Interviewer: The target is a bacterial divalent cation tolerance protein: MNYIVIYITTPSLEKGQEIADILVKEKLAACVNVIPNISSTYFWQGNIEKDDESLLIIKTRKDKFENLEKRVKEVHPYSVPEIIALPIIAGSNDYLKWIDESLDRD

The starting design is a 91-residue minibinder: MSIEEEVAELARRLNREYEKGEVPALEMRQFFVRKVYSIAKKHGIKDVDVSEAEPPLEVGDGFAAYVHDGNLYAVFVDDGKVMATIRIPLN

Folding the sequences together gives this model.
Amino acid sequence: MNYIVIYITTPSLEKGQEIADILVKEKLAACVNVIPNISSTYFWQGNIEKDDESLLIIKTRKDKFENLEKRVKEVHPYSVPEIIALPIIAGSNDYLKWIDESLDRD
Amino acid sequence: MSIEEEVAELARRLNREYEKGEVPALEMRQFFVRKVYSIAKKHGIKDVDVSEAEPPLEVGDGFAAYVHDGNLYAVFVDDGKVMATIRIPLN
């Protein structure tokens, strides 16, 4: 199975929506969900940092990842954006077919 | 605290880290951009512009914050190279 979910953290809803539009328009993603508010907690230079950010949940094919990553790095405001992919181990056949149709459209 | 004061405080904090020379410039840039977005969101501001364009006022190496022509600028320069110019409209 060659379908993946990609998680990308963005600094704001507006930037997340901008990236989502680009990825779908350019056929790098079939669908992007934007979670407008997440709480990010991390350690940096001796401190626990907390920021409110947004999260993209991206459905696409594995063979789109390299070009998707390249495109995101061109437009994402972070120097090292969080971009991770997880395999879809199972999905409804109709939905997976729809992913293919969306990515292969004219 | 105003967005200007918060970004200025962030710049002062990051200058202390920058003077230590222990953090790569790209990592410093990432944290800077991330925190400025977080500060802007806290103040209800959605318009944050990030680029490597030259800022309107010349600044030395490190982090600077200032108001110019109704915009708050937050700038990071490393070894003479503009790493980030962040512009936030104030009106």

How does it sit on the target?

Designer: Every structure here, and every gain, loss or neutral effect, is a computational estimate rather than a measurement. The binder's second helix supplies most of the contacts. Its R29, Q30 and V33 meet the target loop from P77 to V80, while its F31 rests against target Y42, W44 and E49. Binder R34 and K35 form salt bridges with an acidic patch comprising target E49, D51 and E53. This design is our first parent sequence, and a variant replaces the parent only by ranking better.

Interviewer: Do V23N, V33E and K46N give the target a stronger partner?

Designer: No, a weaker one is predicted, so the parent stays. In the binder's loops, N23 hydrogen-bonds to target Q45, and N46 replaces a salt bridge to target E14 with a hydrogen bond. Binder E33 gives up valine's packing against target P77 and Y78 to bond with S79, while binder R29 loses its bonds to that loop. The new polar contacts may not repay those losses, but no mutation can be blamed individually.

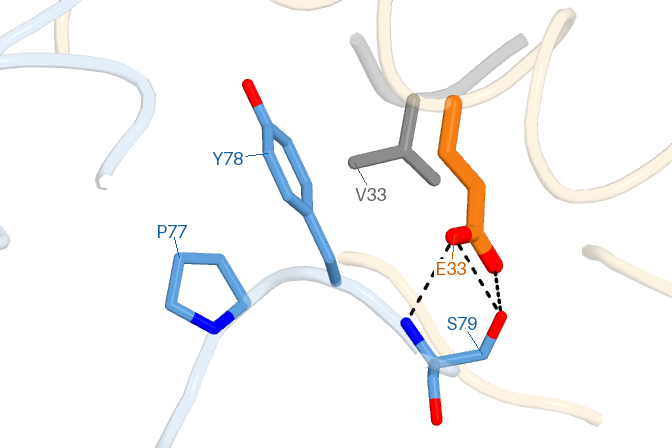
V33E beside target P77, Y78 and S79, with the old side chain gray, the new one orange and target residues blue. These views use one predicted model apiece and draw its polar contacts as dashes; the text goes by what most predictions agree on, which may be fewer bonds.

Interviewer: What happens to binding with R13Y, L14F and V50L?

Designer: Predicted binding decreases, and the variant is dropped. In the binder's first helix, Y13 cannot keep arginine's salt bridge to target E49 and only grazes Q45 and N47. Binder F14 and L50 retain their respective target partners, W44 and P77. Packing also shifts elsewhere, so the cause is unresolved.

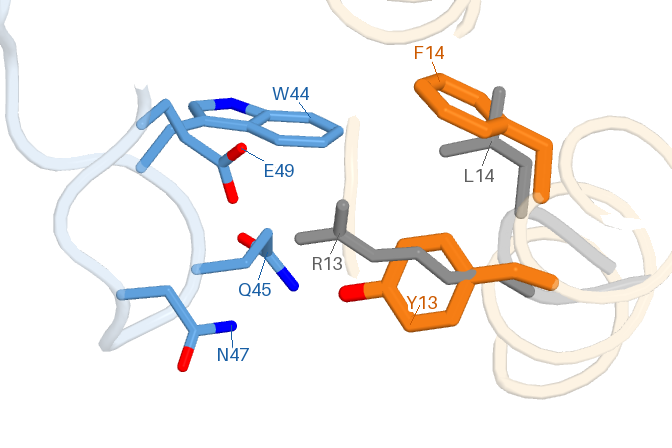
R13Y and L14F near target W44, Q45, N47 and E49.

Interviewer: Is the combination of V33I, S38D and K41Q enhancing, neutral or detrimental for affinity?

Designer: Neutral, as modelled, so it isn't kept. All three lie in the second helix. Binder I33 touches target Y78 but loses P77. Binder D38 brings negative charge close to target D51 and D52, though it bonds to the D52 backbone. Binder Q41 bonds to the backbone of target P11 and D52, and binder K42 gains a salt bridge to D52. Gains and costs may cancel.

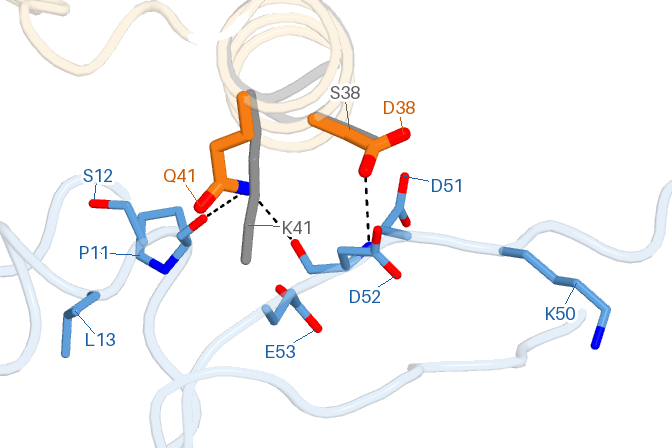
K41Q and S38D with target P11, D51, D52 and their neighbours.

Interviewer: Would L14R, F31L and Y37V make a stronger partner than the parent sequence?

Designer: No, a far weaker one by prediction, and it is discarded. In the parent, L14 and F31 both contact target W44, and Y37 covers target P11, S12 and P77. The variant cannot be placed reliably, so its contacts are unknown. Adding a charge and removing two aromatic rings plausibly strips away too much nonpolar packing.

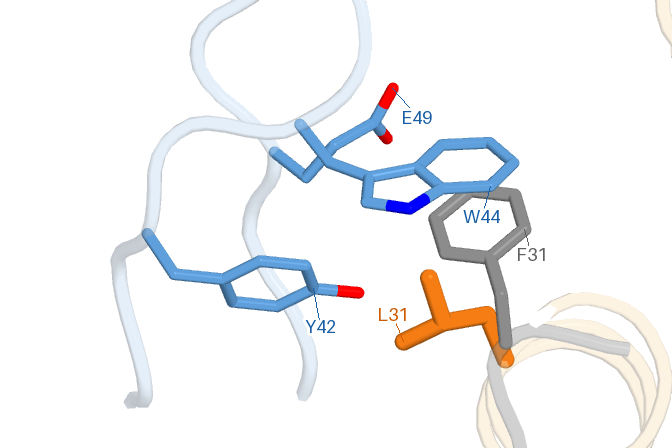
F31L with target Y42, W44 and E49.

Interviewer: Suppose Q30N goes in alone. What does binding do?

Designer: Computed binding increases, and Q30N joins the parent sequence. Asparagine is one carbon shorter, yet keeps the hydrogen bonds to the backbone of target S79 and V80. Its packing moves from target Y78 to V80, and binder L26 now touches target S79. The shorter amide may let the helix sit more snugly against this loop.

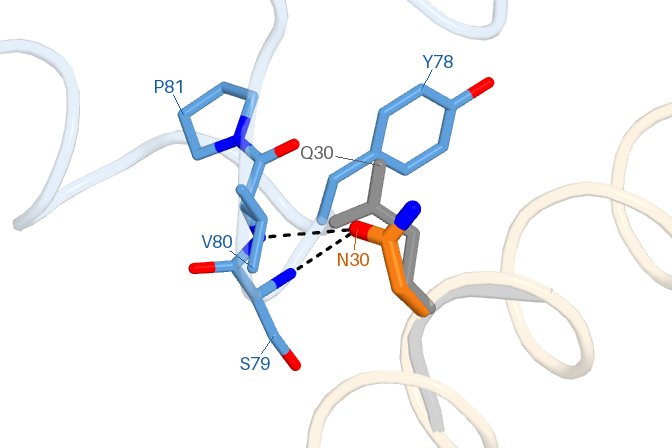
Q30N beside target Y78, S79, V80 and P81.

Interviewer: How would you classify the effect of Y37E on affinity?

Designer: Detrimental, in the prediction, so tyrosine stays. In this parent, its ring reaches from the second helix to target P11 and P77. Glutamate keeps only P11, although the backbone of binder V48 gains a bond to target K15. A charged, flexible side chain probably suits those proline rings less well than a flat aromatic face.

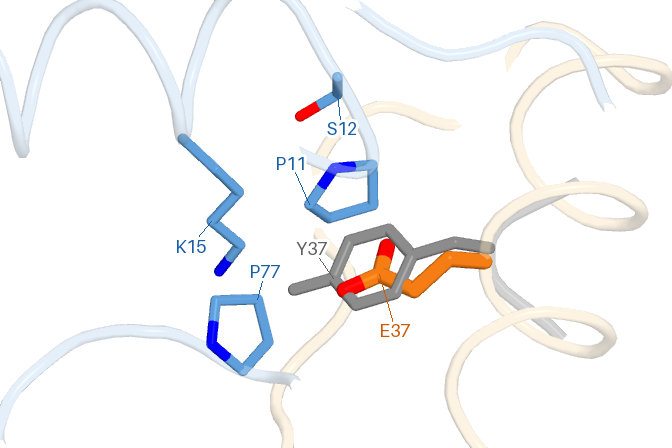
Y37E among target P11, S12, K15 and P77.

Interviewer: Does Y37F give the target a stronger partner?

Designer: No, an equivalent one is expected, leaving the parent unchanged. Phenylalanine keeps target P11 and P77 and also reaches K15, while binder E17 loses touch with target Q45. That suggests the ring matters here and the hydroxyl is dispensable.

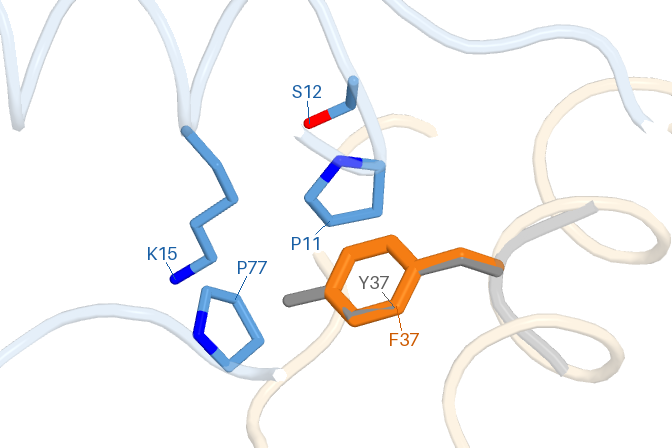
Y37F among target P11, S12, K15 and P77.

Interviewer: What happens to binding if F31Y, Y37F and S38K come together?

Designer: Predicted binding stays put, and so does the parent. Binder Y31 hydrogen-bonds to target E49 but loses Y42, and binder F37 lies against target P11, S12, K15 and P77. Binder K38 trades serine's hydrogen bond to target D51 for a salt bridge and bonds to the target's K50 backbone. Losses elsewhere, including binder R13's salt bridge to target E49, may offset these additions.

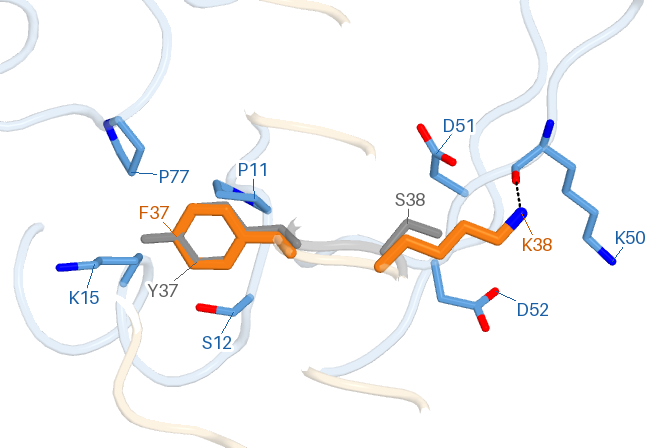
Y37F and S38K with target P11, K15, K50, D51 and P77.

Interviewer: Are E17T, V23I and R34K together enhancing, neutral or detrimental?

Designer: Detrimental to modelled affinity, so none is kept. Binder T17 and I23 still touch target Q45. Binder R34, however, packs against target Y42 and Y78 and forms salt bridges with D51, E53 and, in this parent, E82. Lysine retains only Y78. Arginine's broad, flat tip seems to offer more than charge alone, though this variant doesn't isolate it.

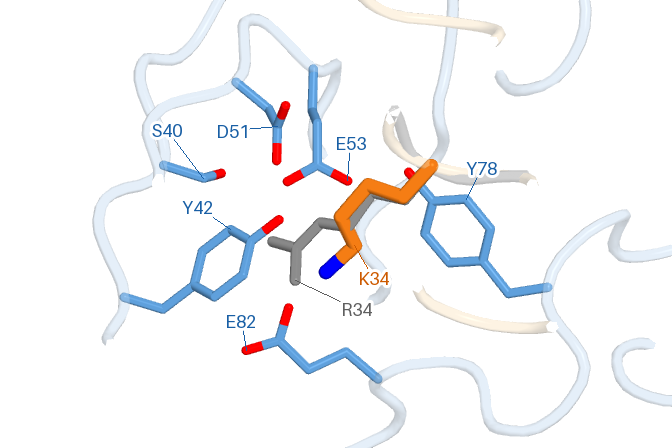
R34K amid target Y42, D51, E53, Y78 and E82.

Interviewer: Does K41Q by itself make a stronger partner?

Designer: No, it is computed to be equivalent and isn't carried forward. The binder's lysine hydrogen-bonds to target N37 and leans on D52, whereas glutamine bonds to the D52 backbone. One polar arrangement apparently substitutes for the other.

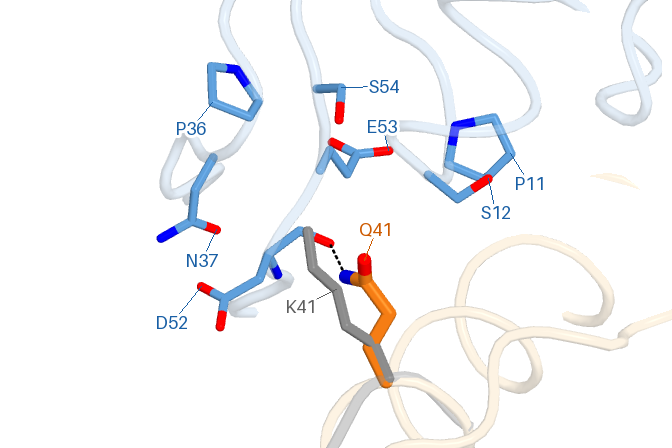
K41Q near target P11, N37 and D52.

Interviewer: And if we introduce R29Q, what happens to binding?

Designer: Binding is predicted to increase, so the parent sequence now carries R29Q with Q30N. Glutamine preserves arginine's hydrogen bonds to the target's P77 backbone and S79 side chain, and adds packing and a backbone bond at S79. Nearby, binder L26 bonds through its backbone to target S79, and binder N30 reaches target Y78. A compact, neutral amide, able to both donate and accept hydrogen bonds, seems well matched to this loop.

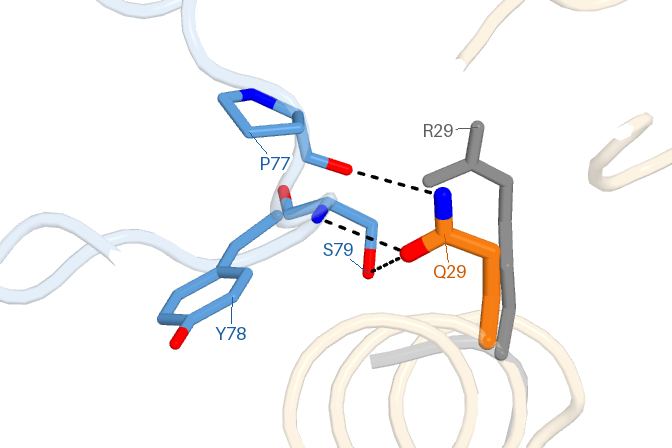
R29Q beside target P77, Y78 and S79.

Interviewer: Classify R34H for me: enhancing, neutral or detrimental?

Designer: Strongly detrimental to predicted affinity, so arginine remains. Histidine hydrogen-bonds to target E53 and Y78 and still rests against Y78, but the Y42 packing and the salt bridges to D51 and E53 disappear. Being shorter and mostly uncharged, it probably cannot span this acidic, aromatic site. This time the loss traces to a single mutation.

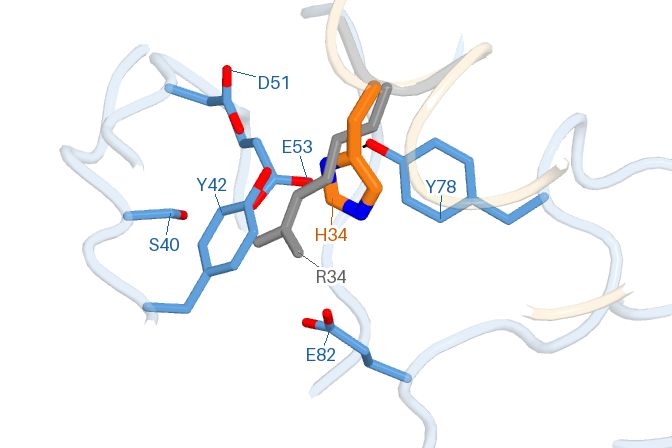
R34H amid target Y42, D51, E53, Y78 and E82.

Interviewer: Would M28F offer the target a stronger partner?

Designer: No, an equivalent one as modelled, and methionine stays. Either side chain reaches target W44 from the second helix. Binder L26 and E27 gain some packing, but L26 loses its backbone bond to target S79. The added ring brings no evident net benefit.

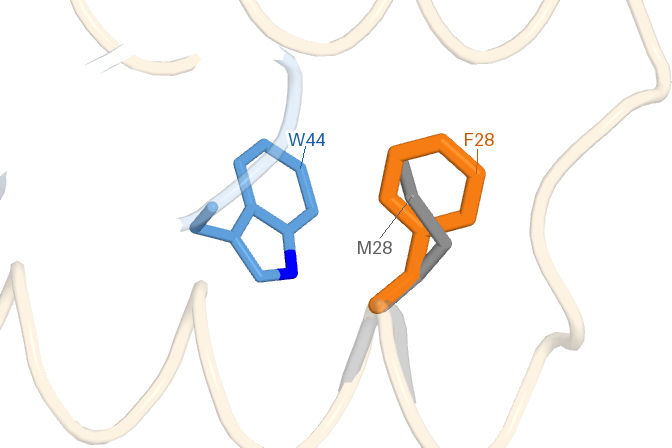
M28F next to target W44.

Interviewer: What does K46R do to binding?

Designer: Expected binding holds steady, so the parent keeps lysine. From this binder loop, arginine maintains the salt bridge to target E14 but lacks lysine's packing there. Either positive side chain appears adequate.

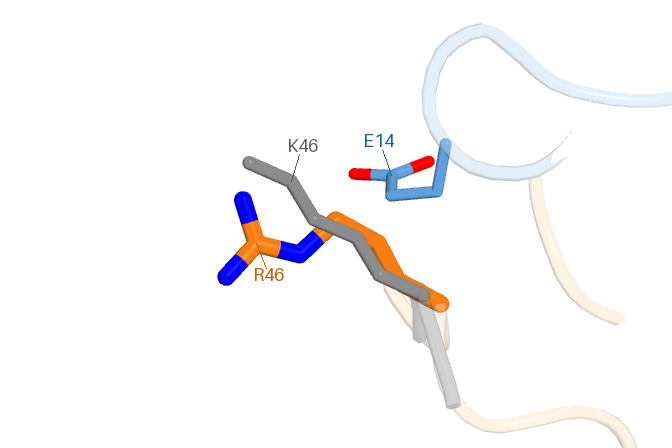
K46R next to target E14.

Interviewer: Is V50F enhancing, neutral or detrimental?

Designer: Neutral for computed affinity, and it isn't adopted. On the binder's first strand, phenylalanine contacts target P77 as valine does. Binder Y37 loses its own contact with that proline, and binder K46 loses its salt bridge to target E14. The contacts don't explain why those losses are tolerated.

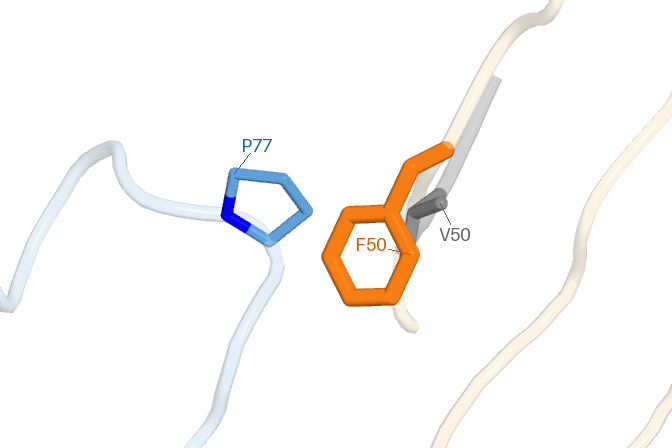
V50F next to target P77.

Interviewer: Do L26P, F31Y and Y37F give the target a stronger partner than the parent sequence?

Designer: Yes, a stronger one is predicted, and all three are kept. Binder Y31 retains packing against target Y42, W44 and E49 while adding a hydrogen bond to E49. Binder F37 keeps target P11 and S12 and exchanges P77 for K15. Binder P26 loses leucine's backbone bond to target S79 and only brushes S79 and V80. The salt bridges from binder R13 to target E49 and from binder R34 to target D51 also go.

Proline might steady the early part of the second helix, but that is conjecture. F31Y and Y37F are neutral alongside S38K on an earlier parent, and with those other differences the comparison cannot single out L26P.

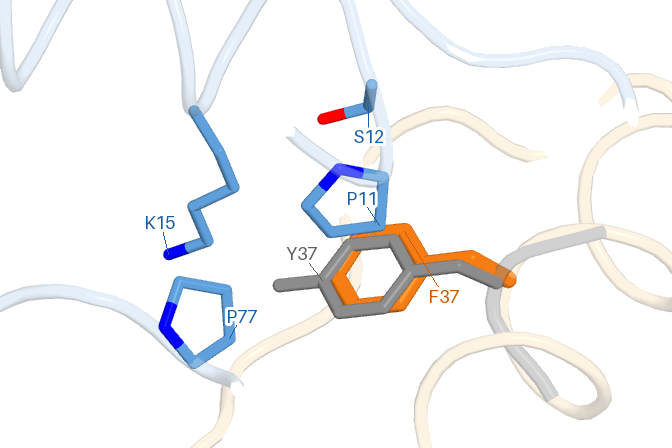
Y37F with target P11, S12, K15 and P77.

Interviewer: Which design is best overall?

Designer: That last variant, which carries L26P, R29Q, Q30N, F31Y and Y37F. It ranks far above the start, with a confidently predicted interface. Its sequence is: MSIEEEVAELARRLNREYEKGEVPAPEMQNYFVRKVFSIAKKHGIKDVDVSEAEPPLEVGDGFAAYVHDGNLYAVFVDDGKVMATIRIPLN

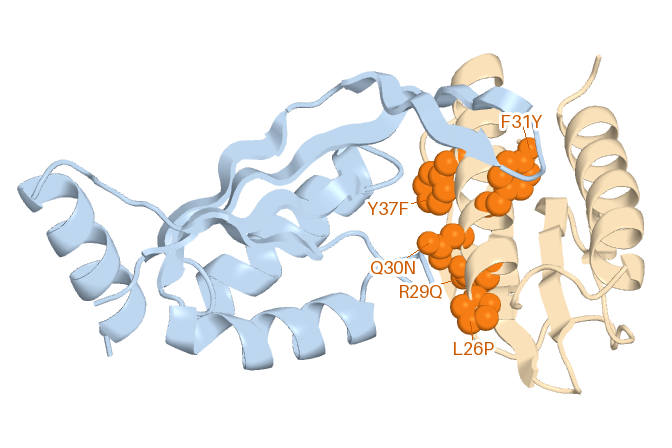
The whole final complex, with the target pale blue, the binder pale orange and side chains that differ from the start as orange spheres.

Interviewer: So what does this target want from a binder?

Designer: The predictions favor a helix that engages both the target's P77 to V80 loop and its acidic strands. Facing the loop, they favor amides that hydrogen-bond to the backbone: glutamine at binder position 29 and asparagine at 30, each an improvement as a single mutation. At binder 34 they favor arginine, which reaches target E53 while packing against Y42 and Y78, with binder K35 pairing with target E49 and D51.

They also favor aromatic rings at binder 31, against target Y42 and W44, and at binder 37, against target P11. Tyrosine at 31 and phenylalanine at 37 come out ahead only in the combination that includes proline at 26. Binder positions 28, 41, 46 and 50 tolerate the single mutations tried, without benefit.

The clearest things to avoid are histidine at 34 and glutamate at 37. Lysine at 34, glutamate at 33 and removing both rings also look unfavorable, though that evidence comes only from combined mutations.